The target is a HicB family protein from Alphaproteobacteria.

Target sequence: MYVALVHKDPQSDFSVSFPDLPGCVSAGETVEAALEEARTALALHLEGMKQDGETVPAPRAIGALLADPEFLEDRRDAVLTPLIAPAITSGRTTRINLSIDTGQLALIDQAATRAGMSRSAFMVSAAVGRAGV

Starting binder sequence: RRRRRRYRRILDLLAKLVAREADEEGYAAARRIGRFAYHIATEPEGPTDEEIREIADKRRELREAFAEDLDEEGRELLEEVEEDLDEFLE

Backbone model:
Amino acid sequence: MYVALVHKDPQSDFSVSFPDLPGCVSAGETVEAALEEARTALALHLEGMKQDGETVPAPRAIGALLADPEFLEDRRDAVLTPLIAPAITSGRTTRINLSIDTGQLALIDQAATRAGMSRSAFMVSAAVGRAGV
Amino acid sequence: RRRRRRYRRILDLLAKLVAREADEEGYAAARRIGRFAYHIATEPEGPTDEEIREIADKRRELREAFAEDLDEEGRELLEEVEEDLDEFLE
Repeated sequence: MYVALVHKDPQSDFSVSFPDLPGCVSAGETVEAALEEARTALALHLEGMKQDGETVPAPRAIGALLADPEFLEDRRDAVLTPLIAPAITSGRTTRINLSIDTGQLALIDQAATRAGMSRSAFMVSAAVGRAGV
Repeated sequence: RRRRRRYRRILDLLAKLVAREADEEGYAAARRIGRFAYHIATEPEGPTDEEIREIADKRRELREAFAEDLDEEGRELLEEVEEDLDEFLE
């Protein structure tokens, strides 16, 4: 999982960049589109580094980034600082059942709506992201 | 600093380019050009002689990866990236 910065230029779309991965970028007309493209961009960036024989830098946690004055400067104008995992797909889905506190589920649904995602897509994205894959 | 601001501008332009017409070659070019610009922007003493010579190669790589498939707006973005790369020489 890598911390990203999402910026909005008044004359452009939303852009995504990664403090730990210079040159890893994506964009989209909405925040949600830019973040979805960022997962693909991240996967391709990491694979390209490996193919080029480059060492993939370890992701810095937000606490470490907050000590970096360059990150703080870039963050000042950012609209979001999300955690993003590279895209993963198996092409197969499975069904599961969950028991969830109703208050927590409401928060999840509000977050999914803000992200332009279904409940299930949001939950999978968040969990896979936290898992570091 | 001035070079760091230039790097940020290059990143924003590269993001727009990949969003318009990215395949694996486009993302690879963006990665290499963005990393190149980052190294120049973070050099304490400015770009090395090798980095200065590499600017032409980076412009060629950018055009090979993107220019064939871009619309007019995309070509303008590409030209802006090239201009910002050249301005590291200033």

Every effect described here rests on how a structure prediction model rated the interface, so structures and outcomes alike are computed, not measured.

## Mutant 1: Y27I

The Y27I substitution, in the binder's second helix, had a strongly negative predicted effect. Tyrosine had hydrogen-bonded to target E37 while resting against A41 and L44 on a target helix. Isoleucine is shorter and has no hydroxyl, so it could probably not fill both roles. The mutant could not be placed reliably, and the starting design remained the running best.

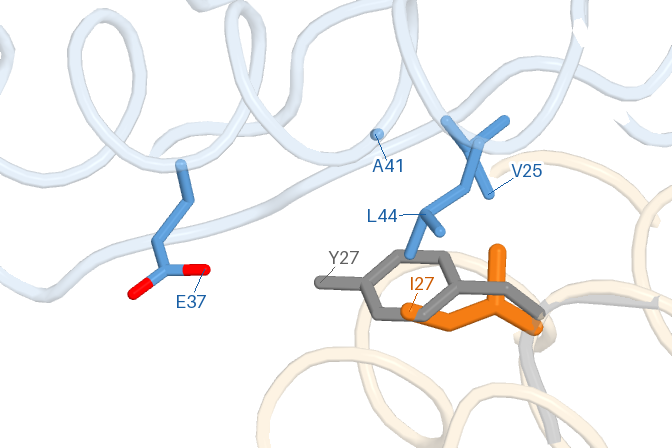
Y27I laid onto the earlier design's pose, with the old side chain gray, the new one orange and target V25, E37, A41 and L44 blue. Dashes in these pictures mark polar contacts in a single prediction; a bond that most other predictions lack is treated as absent in the text.

## Mutant 2: R31F

With R31F, also in the second helix, predicted binding was greatly reduced. Arginine had lain along target H45 and G48 and formed salt bridges with D52 and E54. Of these partners, phenylalanine kept only H45, and binder V18 also lost contact with target V25. An uncharged ring was apparently a poor replacement beside these acidic residues.

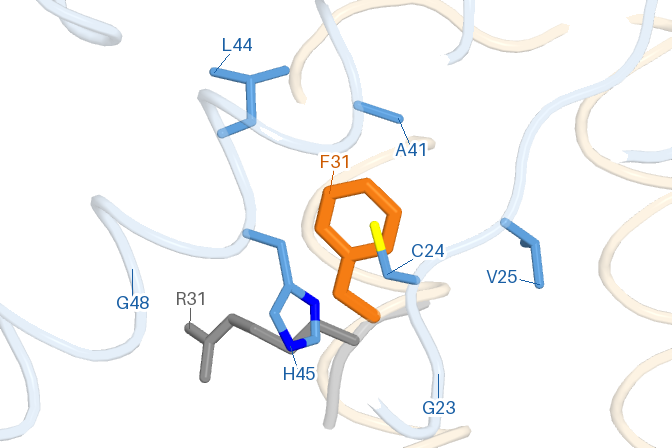
R31F near target A41, L44, H45 and G48.

## Mutant 3: R35L

R35L, one turn further along, left predicted binding essentially unchanged. Leucine preserved the contact with P22 in a target loop but gave up the salt bridge to target E54, while binder R31 gained a hydrogen bond to the backbone of target G48. The charge at position 35 therefore seemed dispensable, or its loss was offset. The substitution was not kept.

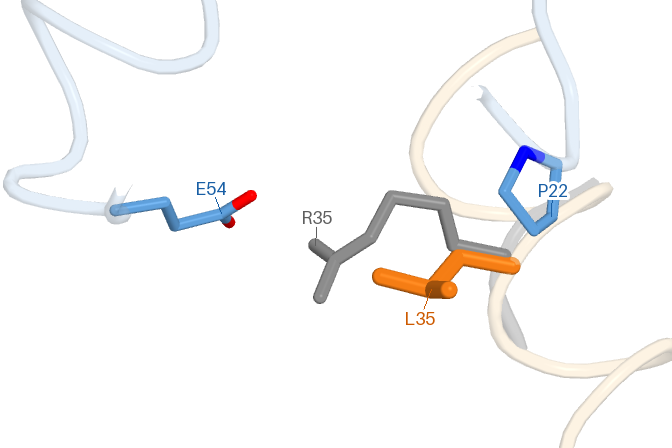
R35L with target P22 and E54.

## Mutant 4: V18M

The V18M mutant, altered in the first helix, was predicted to bind far more weakly. Valine had sat against V25 on a target strand, which methionine only grazed. The binder shifted, separating its A19 from target A27 and its Y27 from target A41. The longer side chain probably did not fit a space suited to compact valine.

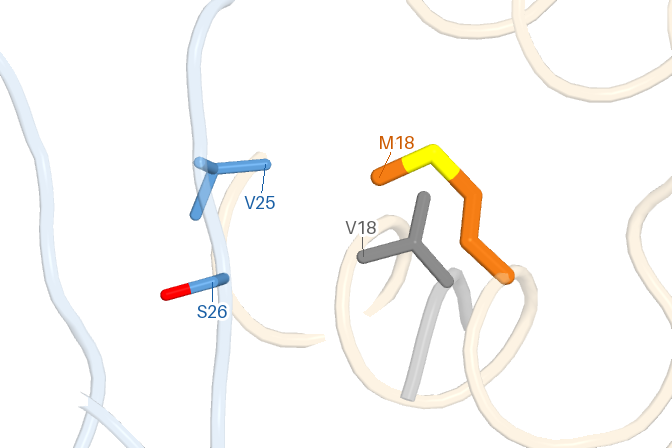
V18M beside target V25 and S26.

## Mutant 5: R31A

R31A was predicted to impair binding. Alanine still touched target H45 but lost G48 and the salt bridges to D52 and E54. New contacts elsewhere, including those of binder Y7 and L11 with target G23, did not compensate. The penalty was milder than with phenylalanine, suggesting that losing the charge was costly and that ill-fitting bulk added to the cost.

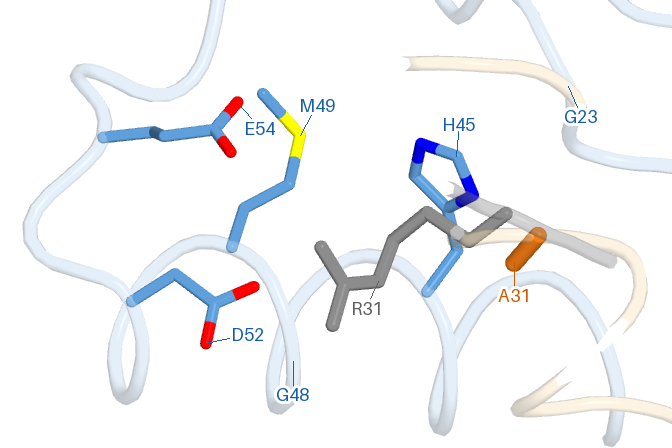
R31A with target H45, G48, D52 and E54.

## Mutant 6: R31I

The predicted effect of R31I was strongly negative. Isoleucine met target A41 and H45 but could not replace the salt bridges. The binder moved, and its R4, in the other helix, lost its packing against target E70 and its salt bridge to D74. A branched nonpolar group here seemed to disturb even distant parts of the interface.

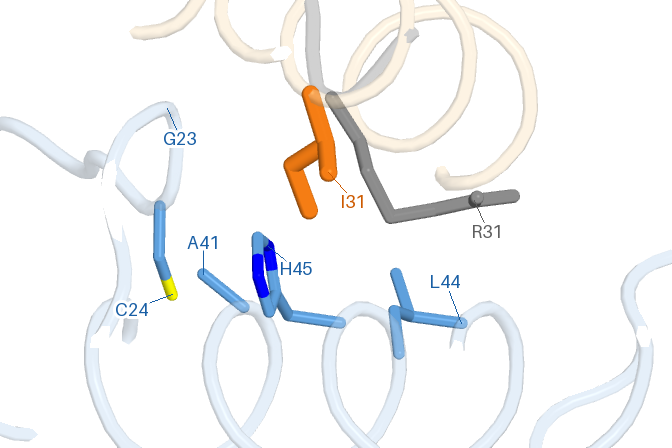
R31I near target A41, L44 and H45, with the old binder laid onto the new pose.

## Mutant 7: K16T

The first-helix mutant K16T was predicted to bind worse. Lysine had only brushed target S12 and A27, and threonine brushed A27 alone, which explained little. Binder R8 lost its hydrogen bond to target H7, and binder V18 its contact with target V25. Threonine's modest helix propensity or the missing positive charge may have been responsible.

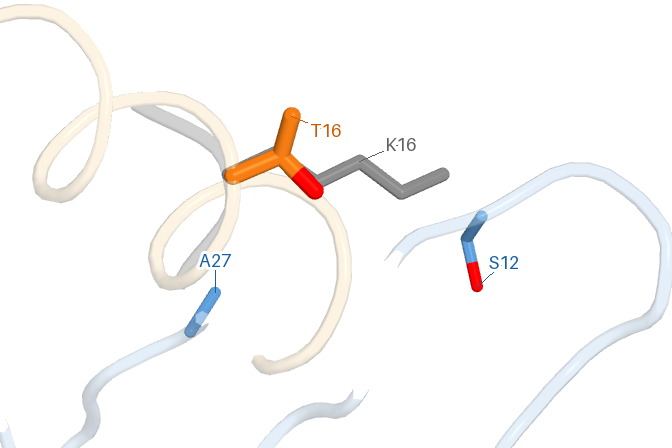
K16T near target S12 and A27.

## Mutant 8: K16P

K16P reduced predicted binding. Like threonine, proline made only a glancing contact with target A27, and the contacts gave no clear reason for the decline. Proline lacks the backbone NH needed for helical hydrogen bonding, so both substitutions may have weakened the helix as well as removing its lysine charge.

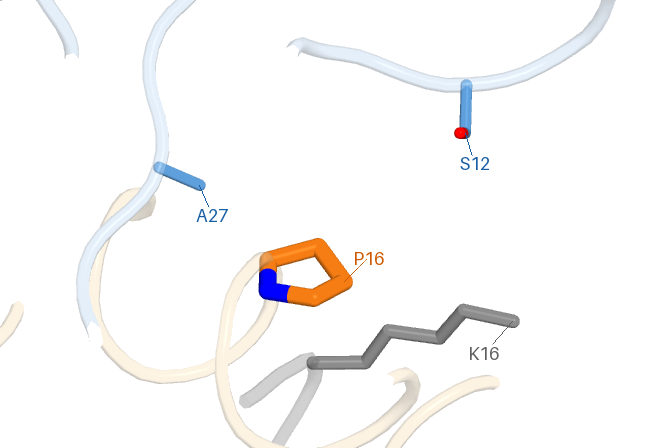
K16P near target S12 and A27.

## Mutant 9: R8D

For R8D, early in the first helix, the predicted effect was negative. Arginine had hydrogen-bonded to H7 and S17 on the target's strands. Aspartate lost those bonds and placed a negative charge near target D74, so repulsion probably compounded the loss.

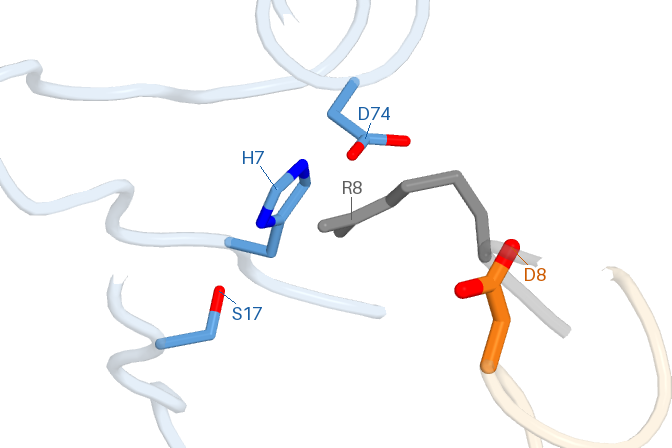
R8D with target H7, S17 and D74.

## Mutant 10: G34L

G34L, in the second helix, was predicted to impair binding severely. Glycine had lain lightly against the target loop at P22 and G23, whereas the leucine mutant yielded no dependable arrangement of the complex. The absence of a side chain may have been what let the helix approach this loop.

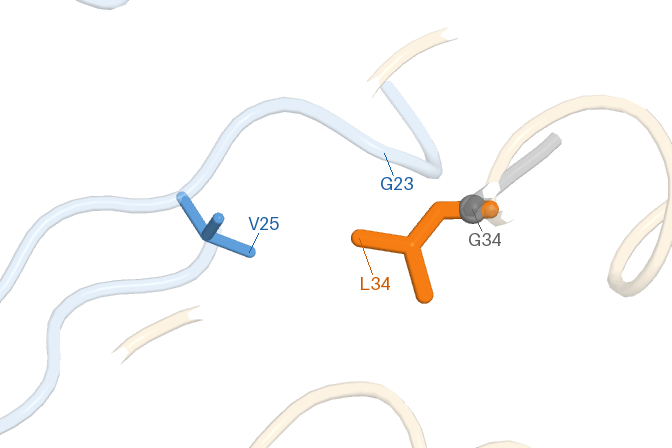
G34L beside target G23 and V25.

## Mutant 11: Y27R

The Y27R mutant was predicted to bind much worse. Arginine reached target L44 but lost A41 and, despite its complementary charge, did not reproduce the hydrogen bond to E37. Binder V18 and A19 also lost their contacts with the target strand. Together with Y27I, this suggested that the site preferred a rigid ring with a well-placed polar tip.

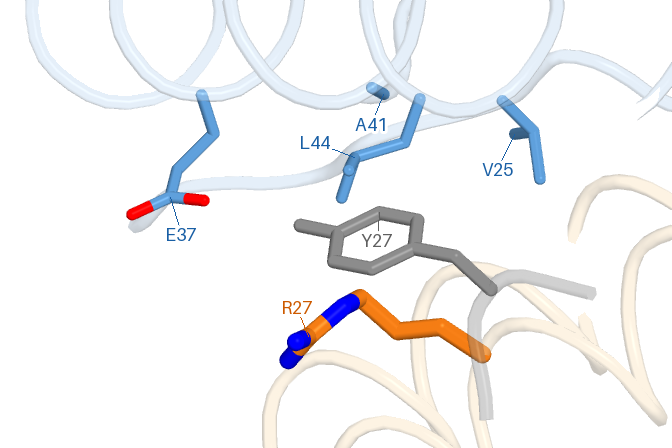
Y27R with target V25, E37, A41 and L44.

## Mutant 12: A19G

With A19G, in the first helix, predicted binding was improved. Alanine had pressed against target A27, which glycine scarcely reached, while binder L11 gained a contact with target G23. Removing the methyl group may have let the helix settle more favorably along the strand. This mutant became the running best.

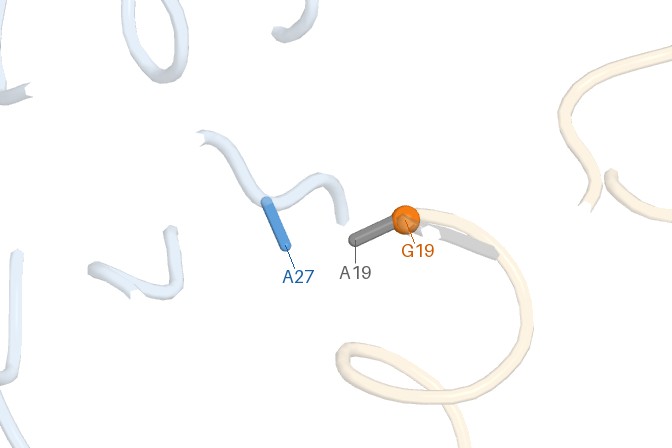
A19G beside target A27, with the old binder laid onto the new pose.

## Mutant 13: A28L

Adding A28L to the A19G design had a large negative predicted effect. This second-helix alanine had made no consistent contact with the target, and leucine only skimmed target L44. Binder R35 gained contact with target H45, but binder V18 lost target V25. The extra bulk next to binder Y27 may have unsettled the fit, although the contacts did not establish this.

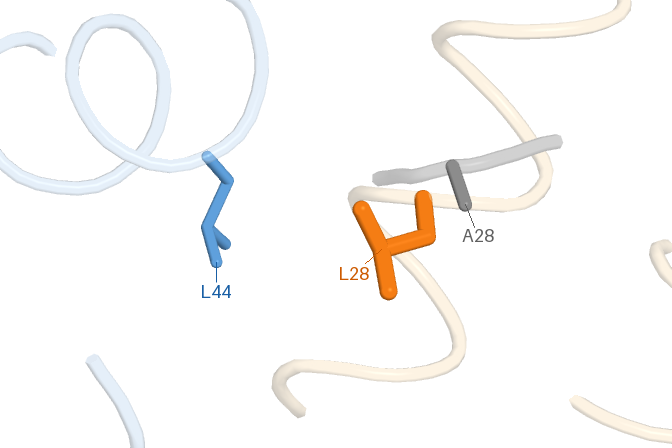
A28L near target L44.

## Mutant 14: R1S

R1S, at the binder's N-terminus, was predicted to improve binding. Neither arginine nor serine made a lasting contact with the target, so the interface did not account for the gain. Serine may have eased repulsion within the opening run of arginines or favored the start of the helix. The design carrying A19G and R1S became the running best.

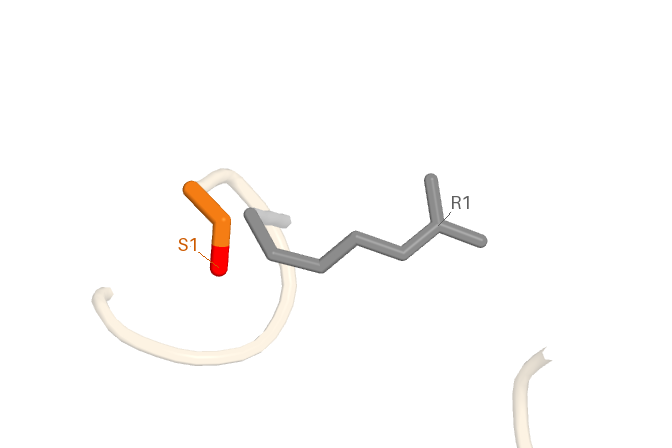
R1S, with no target residue close enough to be drawn.

## Mutant 15: R31M

The R31M mutant was predicted to bind far more weakly than the running best. Arginine had contacted target H45 and G48 and paired with D52. Methionine instead lay against target C24, A41 and H45, and binder V18 and R35 lost target V25 and P22, respectively. Even a long, flexible side chain apparently could not stand in for arginine without its charge.

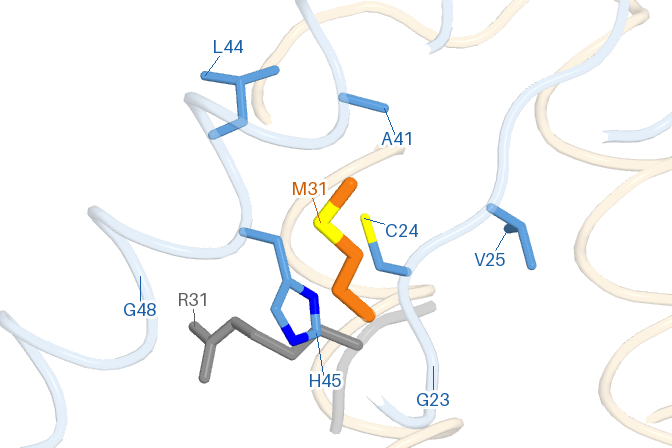
R31M near target C24, A41, H45 and G48.

## Mutant 16: Y27I

Y27I, now made in the design carrying A19G and R1S, sharply reduced predicted binding. Isoleucine retained tyrosine's contacts with target A41 and L44 but lacked the hydrogen bond to E37. Nonpolar contact alone thus seemed insufficient, though the ring's shape could have mattered as well as its hydroxyl.

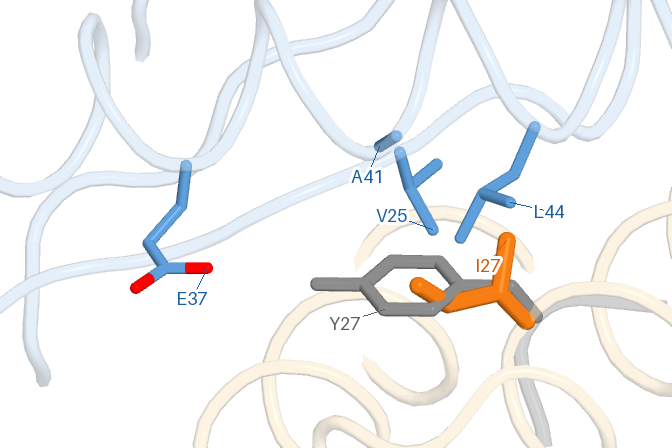
Y27I with target V25, E37, A41 and L44.

## The overall best design

The best design carried R1S and A19G. It was predicted to bind far better than the starting design, and its interface was modelled with confidence.

Final binder sequence: SRRRRRYRRILDLLAKLVGREADEEGYAAARRIGRFAYHIATEPEGPTDEEIREIADKRRELREAFAEDLDEEGRELLEEVEEDLDEFLE

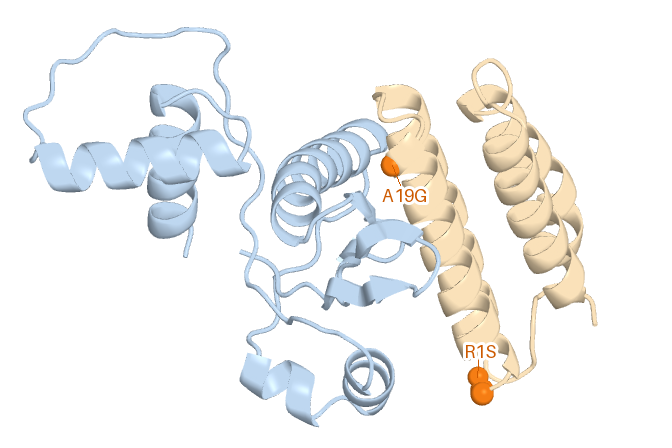
The final complex, with the target pale blue, the binder pale orange and the side chains that differ from the start as orange spheres.

## What the target wants from a binder

The predictions favored two firm anchors on the binder's second helix: tyrosine at 27, covering target A41 and L44 and hydrogen-bonding to E37, and arginine at 31, running past target H45 and G48 to D52. Every replacement tried at either position lowered predicted binding. Binder R35 and Y38 covered target P22, with leucine tolerated at 35.

On the first helix, the predictions favored compact valine at 18, which joined binder L11 and A15 around target V25, and positive charge facing the target's acidic residues. In the final model, binder R8 paired with target D74 and hydrogen-bonded to H7, and binder K16 paired with target D9. Binder R4, never substituted, paired with target E70 and D74.

Small residues were also favored: glycine at binder positions 19 and 34, alanine at 28 and, away from the interface, serine at 1. The predictions argued against added bulk at 18, 28 or 34, nonpolar side chains at 31, an acid at 8, and threonine or proline at 16.